# Tuning an antibody Fv against a bacterial cation transporter

The target is a bacterial cation transporter, possibly a single domain of it.

Target sequence: MGKNIKEIKFQAEGITCTACAIDMENILLDKKGVLDVSVSYMEGLINICYAPDEIDRRDIIYNLRKLGLKIKPLSG

Starting Fv: VH: QVQLQQSGAELVRPGASVTLSCKASGYTSTIYNIHWVKQTPVHGLEWIGTINLKYGDAAYNQKFKGKAILTAGKSSSTAYMELRSLTSEDSAVYYCTGRYNDPFYWGQGTLVTVSA VL: DVVMTQTPLSLPVSLGDQASISCRSSQSDPLELLFAEYHWYLQKPGQSPNLLIYKVSNRASGVPDRFSGSGSGTDFTLKISRVEAEDLGVYFCSQHLGYRFTFGGGTKLEIK

Modelled complex:
Amino acid sequence: MGKNIKEIKFQAEGITCTACAIDMENILLDKKGVLDVSVSYMEGLINICYAPDEIDRRDIIYNLRKLGLKIKPLSG
Amino acid sequence: QVQLQQSGAELVRPGASVTLSCKASGYTSTIYNIHWVKQTPVHGLEWIGTINLKYGDAAYNQKFKGKAILTAGKSSSTAYMELRSLTSEDSAVYYCTGRYNDPFYWGQGTLVTVSA
Amino acid sequence: DVVMTQTPLSLPVSLGDQASISCRSSQSDPLELLFAEYHWYLQKPGQSPNLLIYKVSNRASGVPDRFSGSGSGTDFTLKISRVEAEDLGVYFCSQHLGYRFTFGGGTKLEIK
């Protein structure tokens, strides 16, 4: 039942307001395999906790780009 | 209003198992994760694990792997925690908490008493 | 493993006093320091913990303005400008990072 959970962190451009950050968090949390999301409007930072057997790094990046974000990985 | 309603107090024997529940209500379509916390006088507040309500993915504090099993109900509004092989050290108040937009909301707690 | 150290463990006050509670995180990873969130809770006798302050300095809904949070890095402070009887109880700090939580040991605010 418990899964091997990974974290990935990004610097992001394209987050324009606090409400937008909350909306992005909720959209990403609705993806299978995503366990936690933190989007900081003021810092332009994103942290995502995910199950790698459900969703991979490429899918995460794809979903971030679909939201209109320009992203740079900070970890991994 | 977001509310987390937990199941009632449990009196159980050592060696048994118990399942606790936590039901989110209000604007519940936006609570995606439930976190479980144990409170005892000796250890204070300890994070047990986190469950995704929609997909059922769970992550655990290593201390509680094998003790606690987190599951999600079909409706994506109820989280369950099974506590296995109960001992007196499992006697505690157990809380659930979930984030809605930034603030964390807490359930009222469930007292579990393990007694011979 | 992150440890949240609260001081003092017990804080006796007279009503109307100013109170100050400190919390220190043992977090040392530079990247995790960027993402860690710090929160304060009050647990009144017989109740669950209730959020007071989230993300260092943001008051939760309904929390009076006599409560304030501050801090940076790994050192955080909760202040109560004028203690009222309803403020008595145990105060906890926490670090929320990813899916994980670590709680401080608590500070009991009580009448001397």

The site spans a helix carrying Ile22 to Asp30, strands carrying Glu7, Lys9, Leu35 to Ser38 and Leu45 to Cys49, and nearby loops. VH mainly meets the helix and loops, and VL the strands. Numbering runs sequentially along each chain, with no antibody scheme. All structures and outcomes here come from comparing predicted complexes, not from measurement.

## VL leucine 31 to phenylalanine

Problem: What happens when this CDR-L1 side chain becomes aromatic?

Solution: The variant scores below the starting design. Leu31 lies against the target's Lys9, Leu74 and Ser75. With phenylalanine the complex cannot be placed reliably, perhaps because the rigid ring fits this patch poorly.

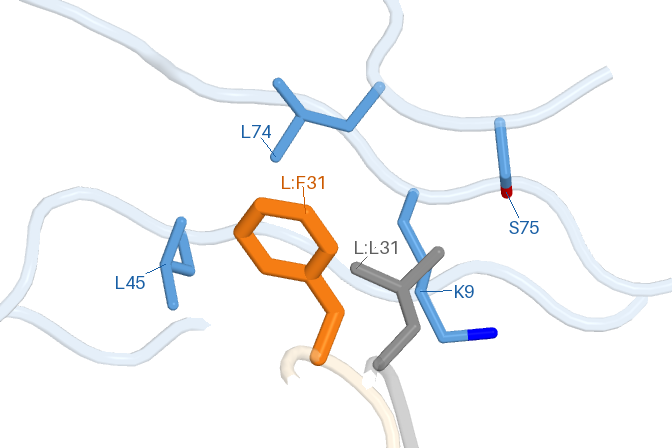
VL leucine 31 to phenylalanine near Lys9, Leu74 and Ser75, with the old side chain gray, the new one orange and target residues blue. Here and below, any dashes link polar atoms that lie close in one sampled model; some don't hold up in repeat predictions, and the text doesn't count them.

## VL glutamate 37 to asparagine

Problem: How does a shorter, neutral residue fare here in CDR-L1?

Solution: The modelled interface improves, and this becomes the best design so far. Either residue only grazes the target's Ser38. Elsewhere, VH Arg99 gains a hydrogen bond to the Val37 backbone and VL Glu32 a salt bridge with Lys9, while VH Asn52 loses its bond to Val34. Shedding negative charge near an acidic surface may help the neighbours settle.

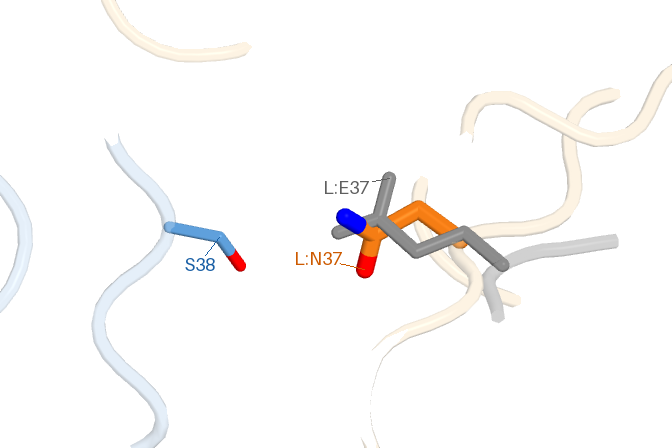
VL glutamate 37 to asparagine beside target Ser38.

## VL glycine 98 to lysine

Problem: What does a long, positive side chain do in CDR-L3?

Solution: It comes out behind in the prediction. Gly98 skims the target's Asp36, Asn47 and Cys49, whereas lysine reaches Cys49 and forms a salt bridge with Glu7. However, VL Arg100 loses its own bridge to Glu7, and VH Asn101 leaves Ile22. Despite new contacts elsewhere, lysine seems to displace an existing partner.

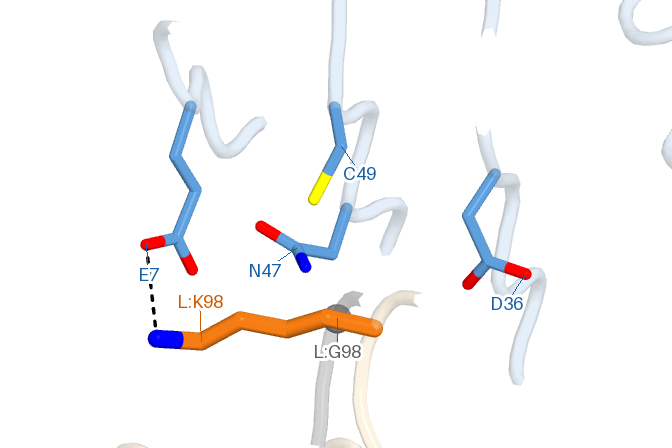
VL glycine 98 to lysine among target Glu7, Asp36, Asn47 and Cys49.

## VL glycine 98 to asparagine

Problem: And a smaller, uncharged residue at that position?

Solution: Computed binding goes down sharply. Glycine's light contacts give way to no dependable arrangement of the complex. The loop may tolerate some side chains poorly, but size alone cannot explain why asparagine fares worse than lysine.

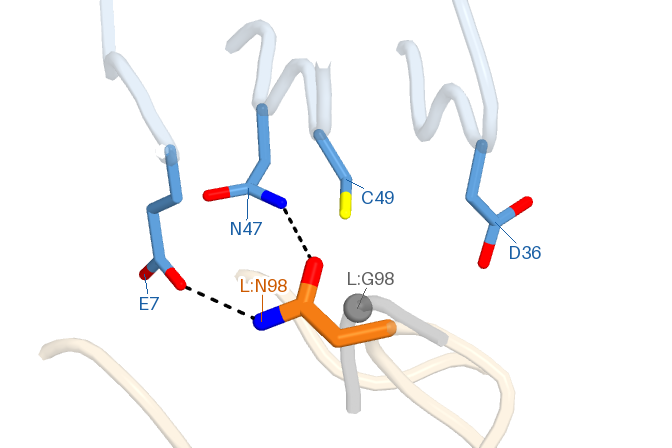
VL glycine 98 to asparagine near target Glu7, Asp36, Asn47 and Cys49.

## VL arginine 100 to serine

Problem: What follows from making this CDR-L3 residue small and neutral?

Solution: The variant scores far below the best design so far. Arg100 pairs with the target's Glu7, and with serine the predicted placement becomes uncertain. Losing that salt bridge is a plausible cause, especially as the negative VL Glu32 also sits near Glu7.

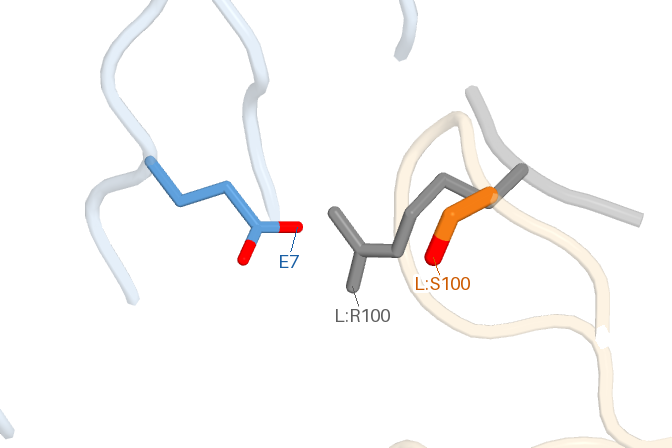
VL arginine 100 to serine opposite target Glu7.

## VH asparagine 101 to lysine

Problem: How does CDR-H3 respond to an added positive charge?

Solution: The substitution is predicted to impair binding. Asn101 rests on the target's Ile22, but lysine finds no lasting partner, probably suiting that nonpolar spot less well. VH Asn33 and Asn52 gain hydrogen bonds, while VH Ala58 loses its backbone bond to Lys3.

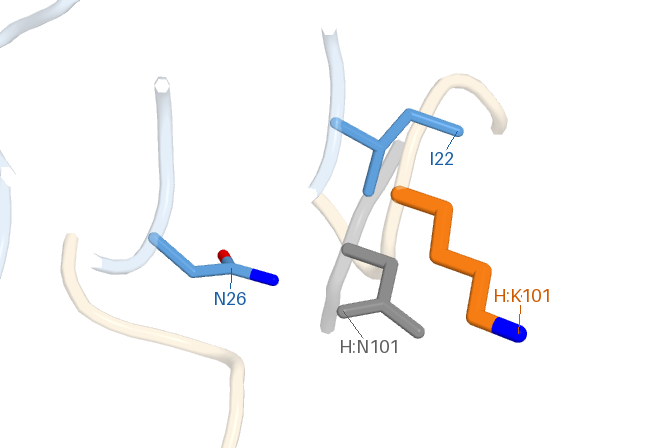
VH asparagine 101 to lysine near target Ile22 and Asn26.

## VL phenylalanine 35 to arginine

Problem: What if this CDR-L1 ring becomes a charged chain?

Solution: The modelled interface deteriorates severely. Phe35 covers the target's Lys9, Leu45, Ile46 and Asn47, and arginine yields no trustworthy pose. A positive group is probably unwelcome on a partly hydrophobic patch beside a lysine.

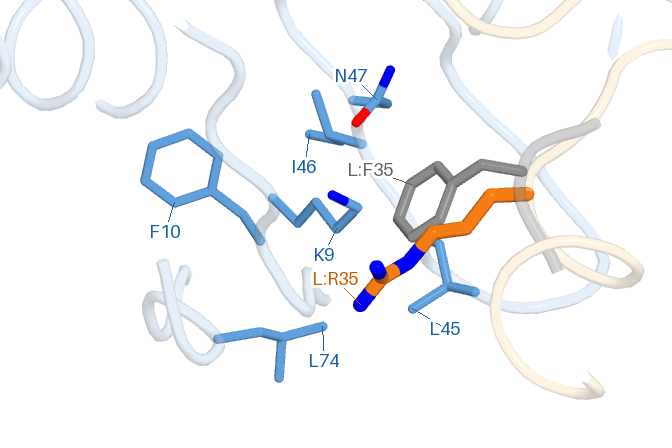
VL phenylalanine 35 to arginine near target Lys9, Leu45, Ile46 and Asn47.

## VH aspartate 57 to leucine

Problem: What is the effect of a hydrophobic residue here in CDR-H2?

Solution: Computed binding goes up substantially, making this the best design so far. Asp57 touches the target's Lys3 but sits close to the like-charged Glu54. Leucine keeps Lys3 and adds Ile5, Gly33, Leu35 and Ala51. It likely both relieves repulsion and fills a nonpolar hollow.

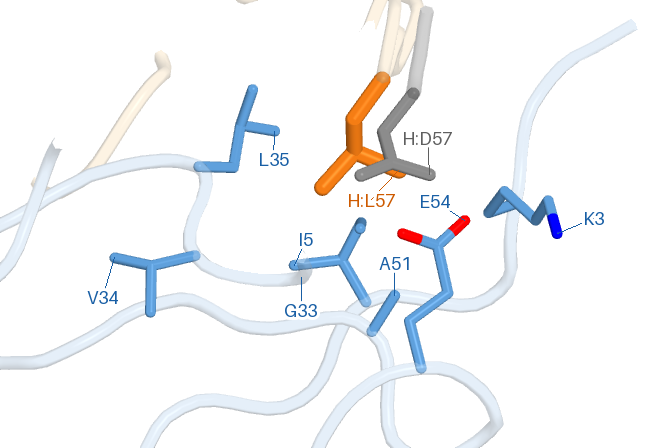
VH aspartate 57 to leucine among target Lys3, Ile5, Leu35, Ala51 and Glu54.

## VL phenylalanine 35 to threonine

Problem: How does a small polar residue compare with the CDR-L1 ring?

Solution: The two score about level, so phenylalanine stays. Threonine retains the target's Lys9 and Leu45 but gives up Ile46, Asn47 and Leu74. Neighbours may compensate: VL Leu34 meets Leu45, VL Asn37 hydrogen-bonds to Ser38, and VL Lys55 pairs with Glu25.

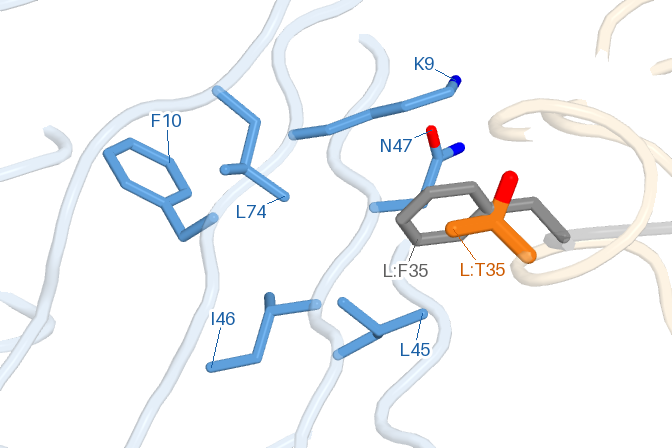
VL phenylalanine 35 to threonine near target Lys9, Leu45, Asn47 and Leu74.

## VH proline 103 to leucine and VL glycine 98 to serine

Problem: What comes of changing both CDR3 loops together?

Solution: The prediction is essentially unchanged, and neither substitution is kept. VH position 103 has no stable target contact either way. Serine brushes the same target residues as glycine, plus Glu7, while VH Ala58 loses its bond to Lys3. Serine appears tolerable, though the individual effects cannot be separated.

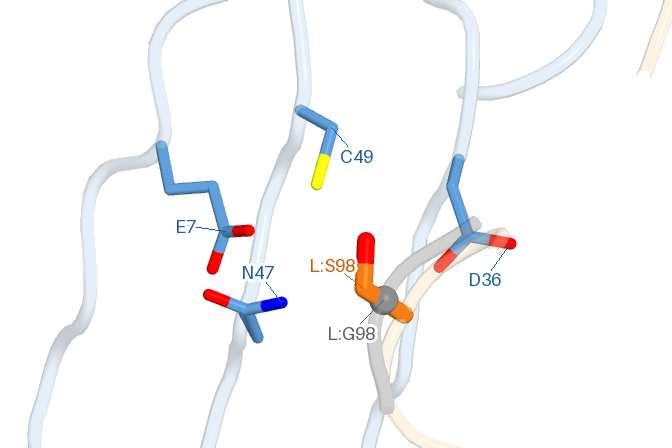
VL glycine 98 to serine near target Glu7, Asp36, Asn47 and Cys49.

## VH tyrosine 32 to serine

Problem: What happens when CDR-H1 gives up this ring?

Solution: Computed binding holds about steady, and tyrosine remains. Both residues touch the target's Leu29, and VL Leu34 picks up Leu45. The ring apparently contributes little in this design.

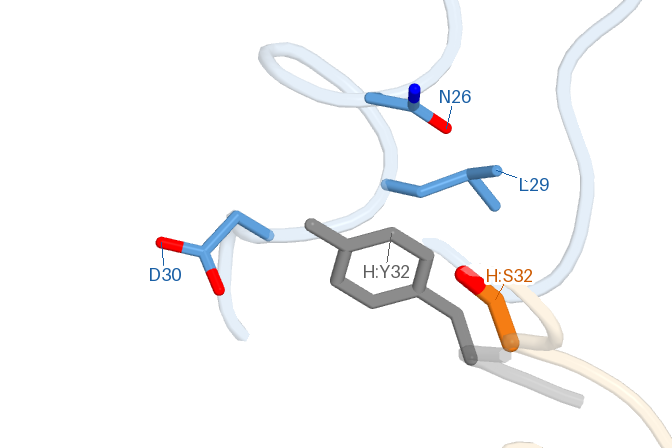
VH tyrosine 32 to serine beside target Asn26, Leu29 and Asp30.

## VH tyrosine 55 to serine and VL tyrosine 99 to tryptophan

Problem: How does shrinking a CDR-H2 residue combine with enlarging one in CDR-L3?

Solution: The pair roughly ties with the best design so far and is not carried forward. Tyr55 bonds to the target's Asp30 backbone and lies on Lys31 and Lys32, whereas serine merely grazes Val34. Tryptophan keeps Ile5, Leu35 and Cys49 and adds Glu7. VH Asn52 gains contacts, but VH Lys54 loses Asp30 and VH Ala58 its bond to Lys3. Gains and losses may cancel.

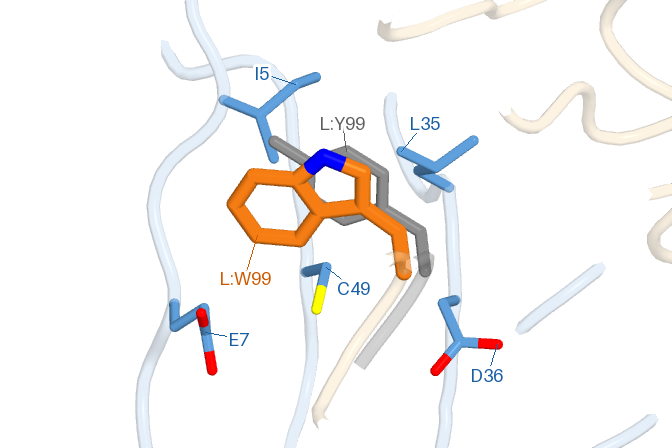
VL tyrosine 99 to tryptophan among target Ile5, Glu7, Leu35 and Cys49.

## VH tyrosine 32 to lysine and VH asparagine 101 to threonine

Problem: What do these CDR-H1 and CDR-H3 substitutions do together?

Solution: The variant comes out ahead in the prediction and becomes the best design so far. Lysine keeps tyrosine's contact with the target's Leu29, adds Asn26 and forms a salt bridge with Asp30. Threonine only skims Ile22, where asparagine skims Ile22 and Asn26. VH Asn33 and Asn52 also gain hydrogen bonds. This comparison alone cannot divide the credit.

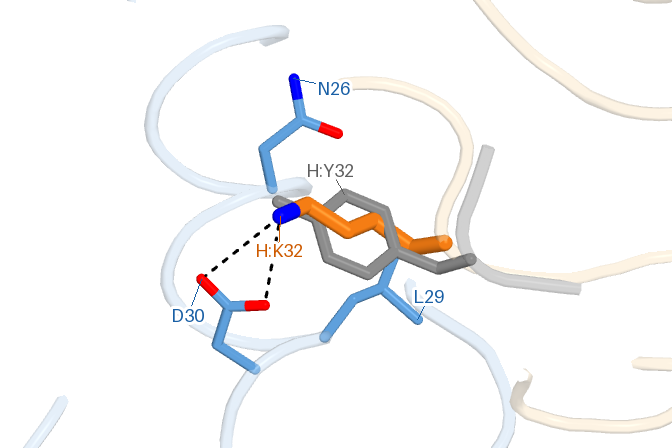
VH tyrosine 32 to lysine beside target Asn26, Leu29 and Asp30.

## VH threonine 101 to asparagine

Problem: What happens when CDR-H3 reverts while VH Lys32 stays?

Solution: The reversion is predicted to improve binding and is kept. Asparagine sits more firmly on the target's Ile22 than threonine does, although VL Asn37 loses its hydrogen bond to Ser38. This also isolates Lys32 as the source of the preceding gain, probably through its charge pairing with Asp30.

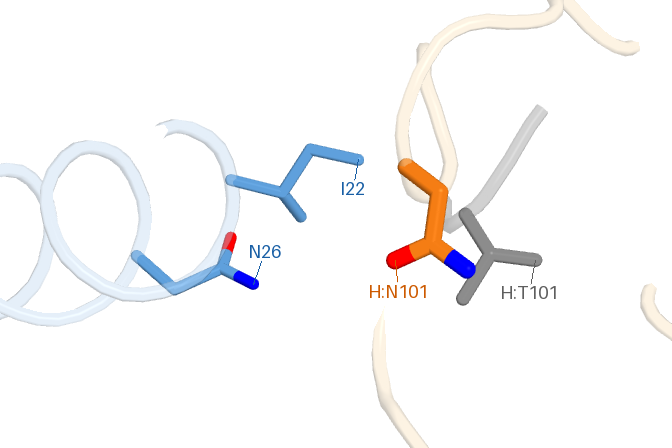
VH threonine 101 to asparagine near target Ile22 and Asn26.

## VL phenylalanine 35 to valine

Problem: How does a small hydrophobic residue fare at this CDR-L1 position?

Solution: It scores below the best design so far. Valine keeps the target's Lys9, Leu45 and Asn47 and gains a backbone hydrogen bond to Ser38, but loses Ile46 and Leu74. VL Leu34 and Asn37 gain contacts, while VH Lys32, Asn33 and Thr50 each lose one. Since similarly sized threonine ties on an earlier background, the missing ring is at most a partial explanation.

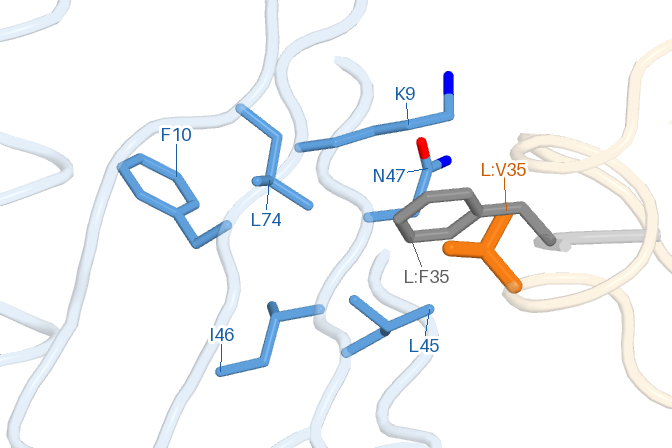
VL phenylalanine 35 to valine near target Lys9, Leu45, Ile46 and Leu74.

## The resulting design

The best design overall carries VL glutamate 37 to asparagine, VH aspartate 57 to leucine and VH tyrosine 32 to lysine. It scores far above the start, with a confidently predicted interface.

Final Fv: VH: QVQLQQSGAELVRPGASVTLSCKASGYTSTIKNIHWVKQTPVHGLEWIGTINLKYGLAAYNQKFKGKAILTAGKSSSTAYMELRSLTSEDSAVYYCTGRYNDPFYWGQGTLVTVSA VL: DVVMTQTPLSLPVSLGDQASISCRSSQSDPLELLFANYHWYLQKPGQSPNLLIYKVSNRASGVPDRFSGSGSGTDFTLKISRVEAEDLGVYFCSQHLGYRFTFGGGTKLEIK

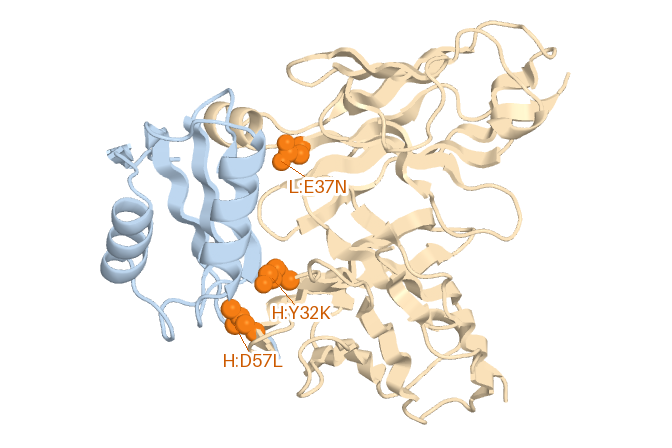
The final complex, with the target pale blue, the binder pale orange and side chains that differ from the start as orange spheres.

## What this target wants

The predictions most strongly favor leucine at VH 57, a hydrophobic side chain against the target's Ile5, Leu35 and Ala51 that brings no acid near Glu54. They also favor lysine at VH 32 facing Asp30, asparagine at VH 101 against Ile22, and neutral asparagine over glutamate at VL 37. Around these, VH Arg99 pairs with Glu25 and Asp36, and VH Asn33, Asn52, Tyr55 and Ala58 hydrogen-bond to the target's backbone.

On the strands, the predictions favor keeping VL Leu31, Phe35 and Gly98, with threonine apparently tolerated at 35 and serine at 98. VL Arg100 is worth retaining over serine, although its bridge to Glu7 is not among the final contacts. They disfavor phenylalanine at VL 31, arginine or valine at VL 35, lysine or asparagine at VL 98, and lysine or threonine at VH 101. Added positive charge is favored only where it finds an acidic partner without disrupting the contacts around it.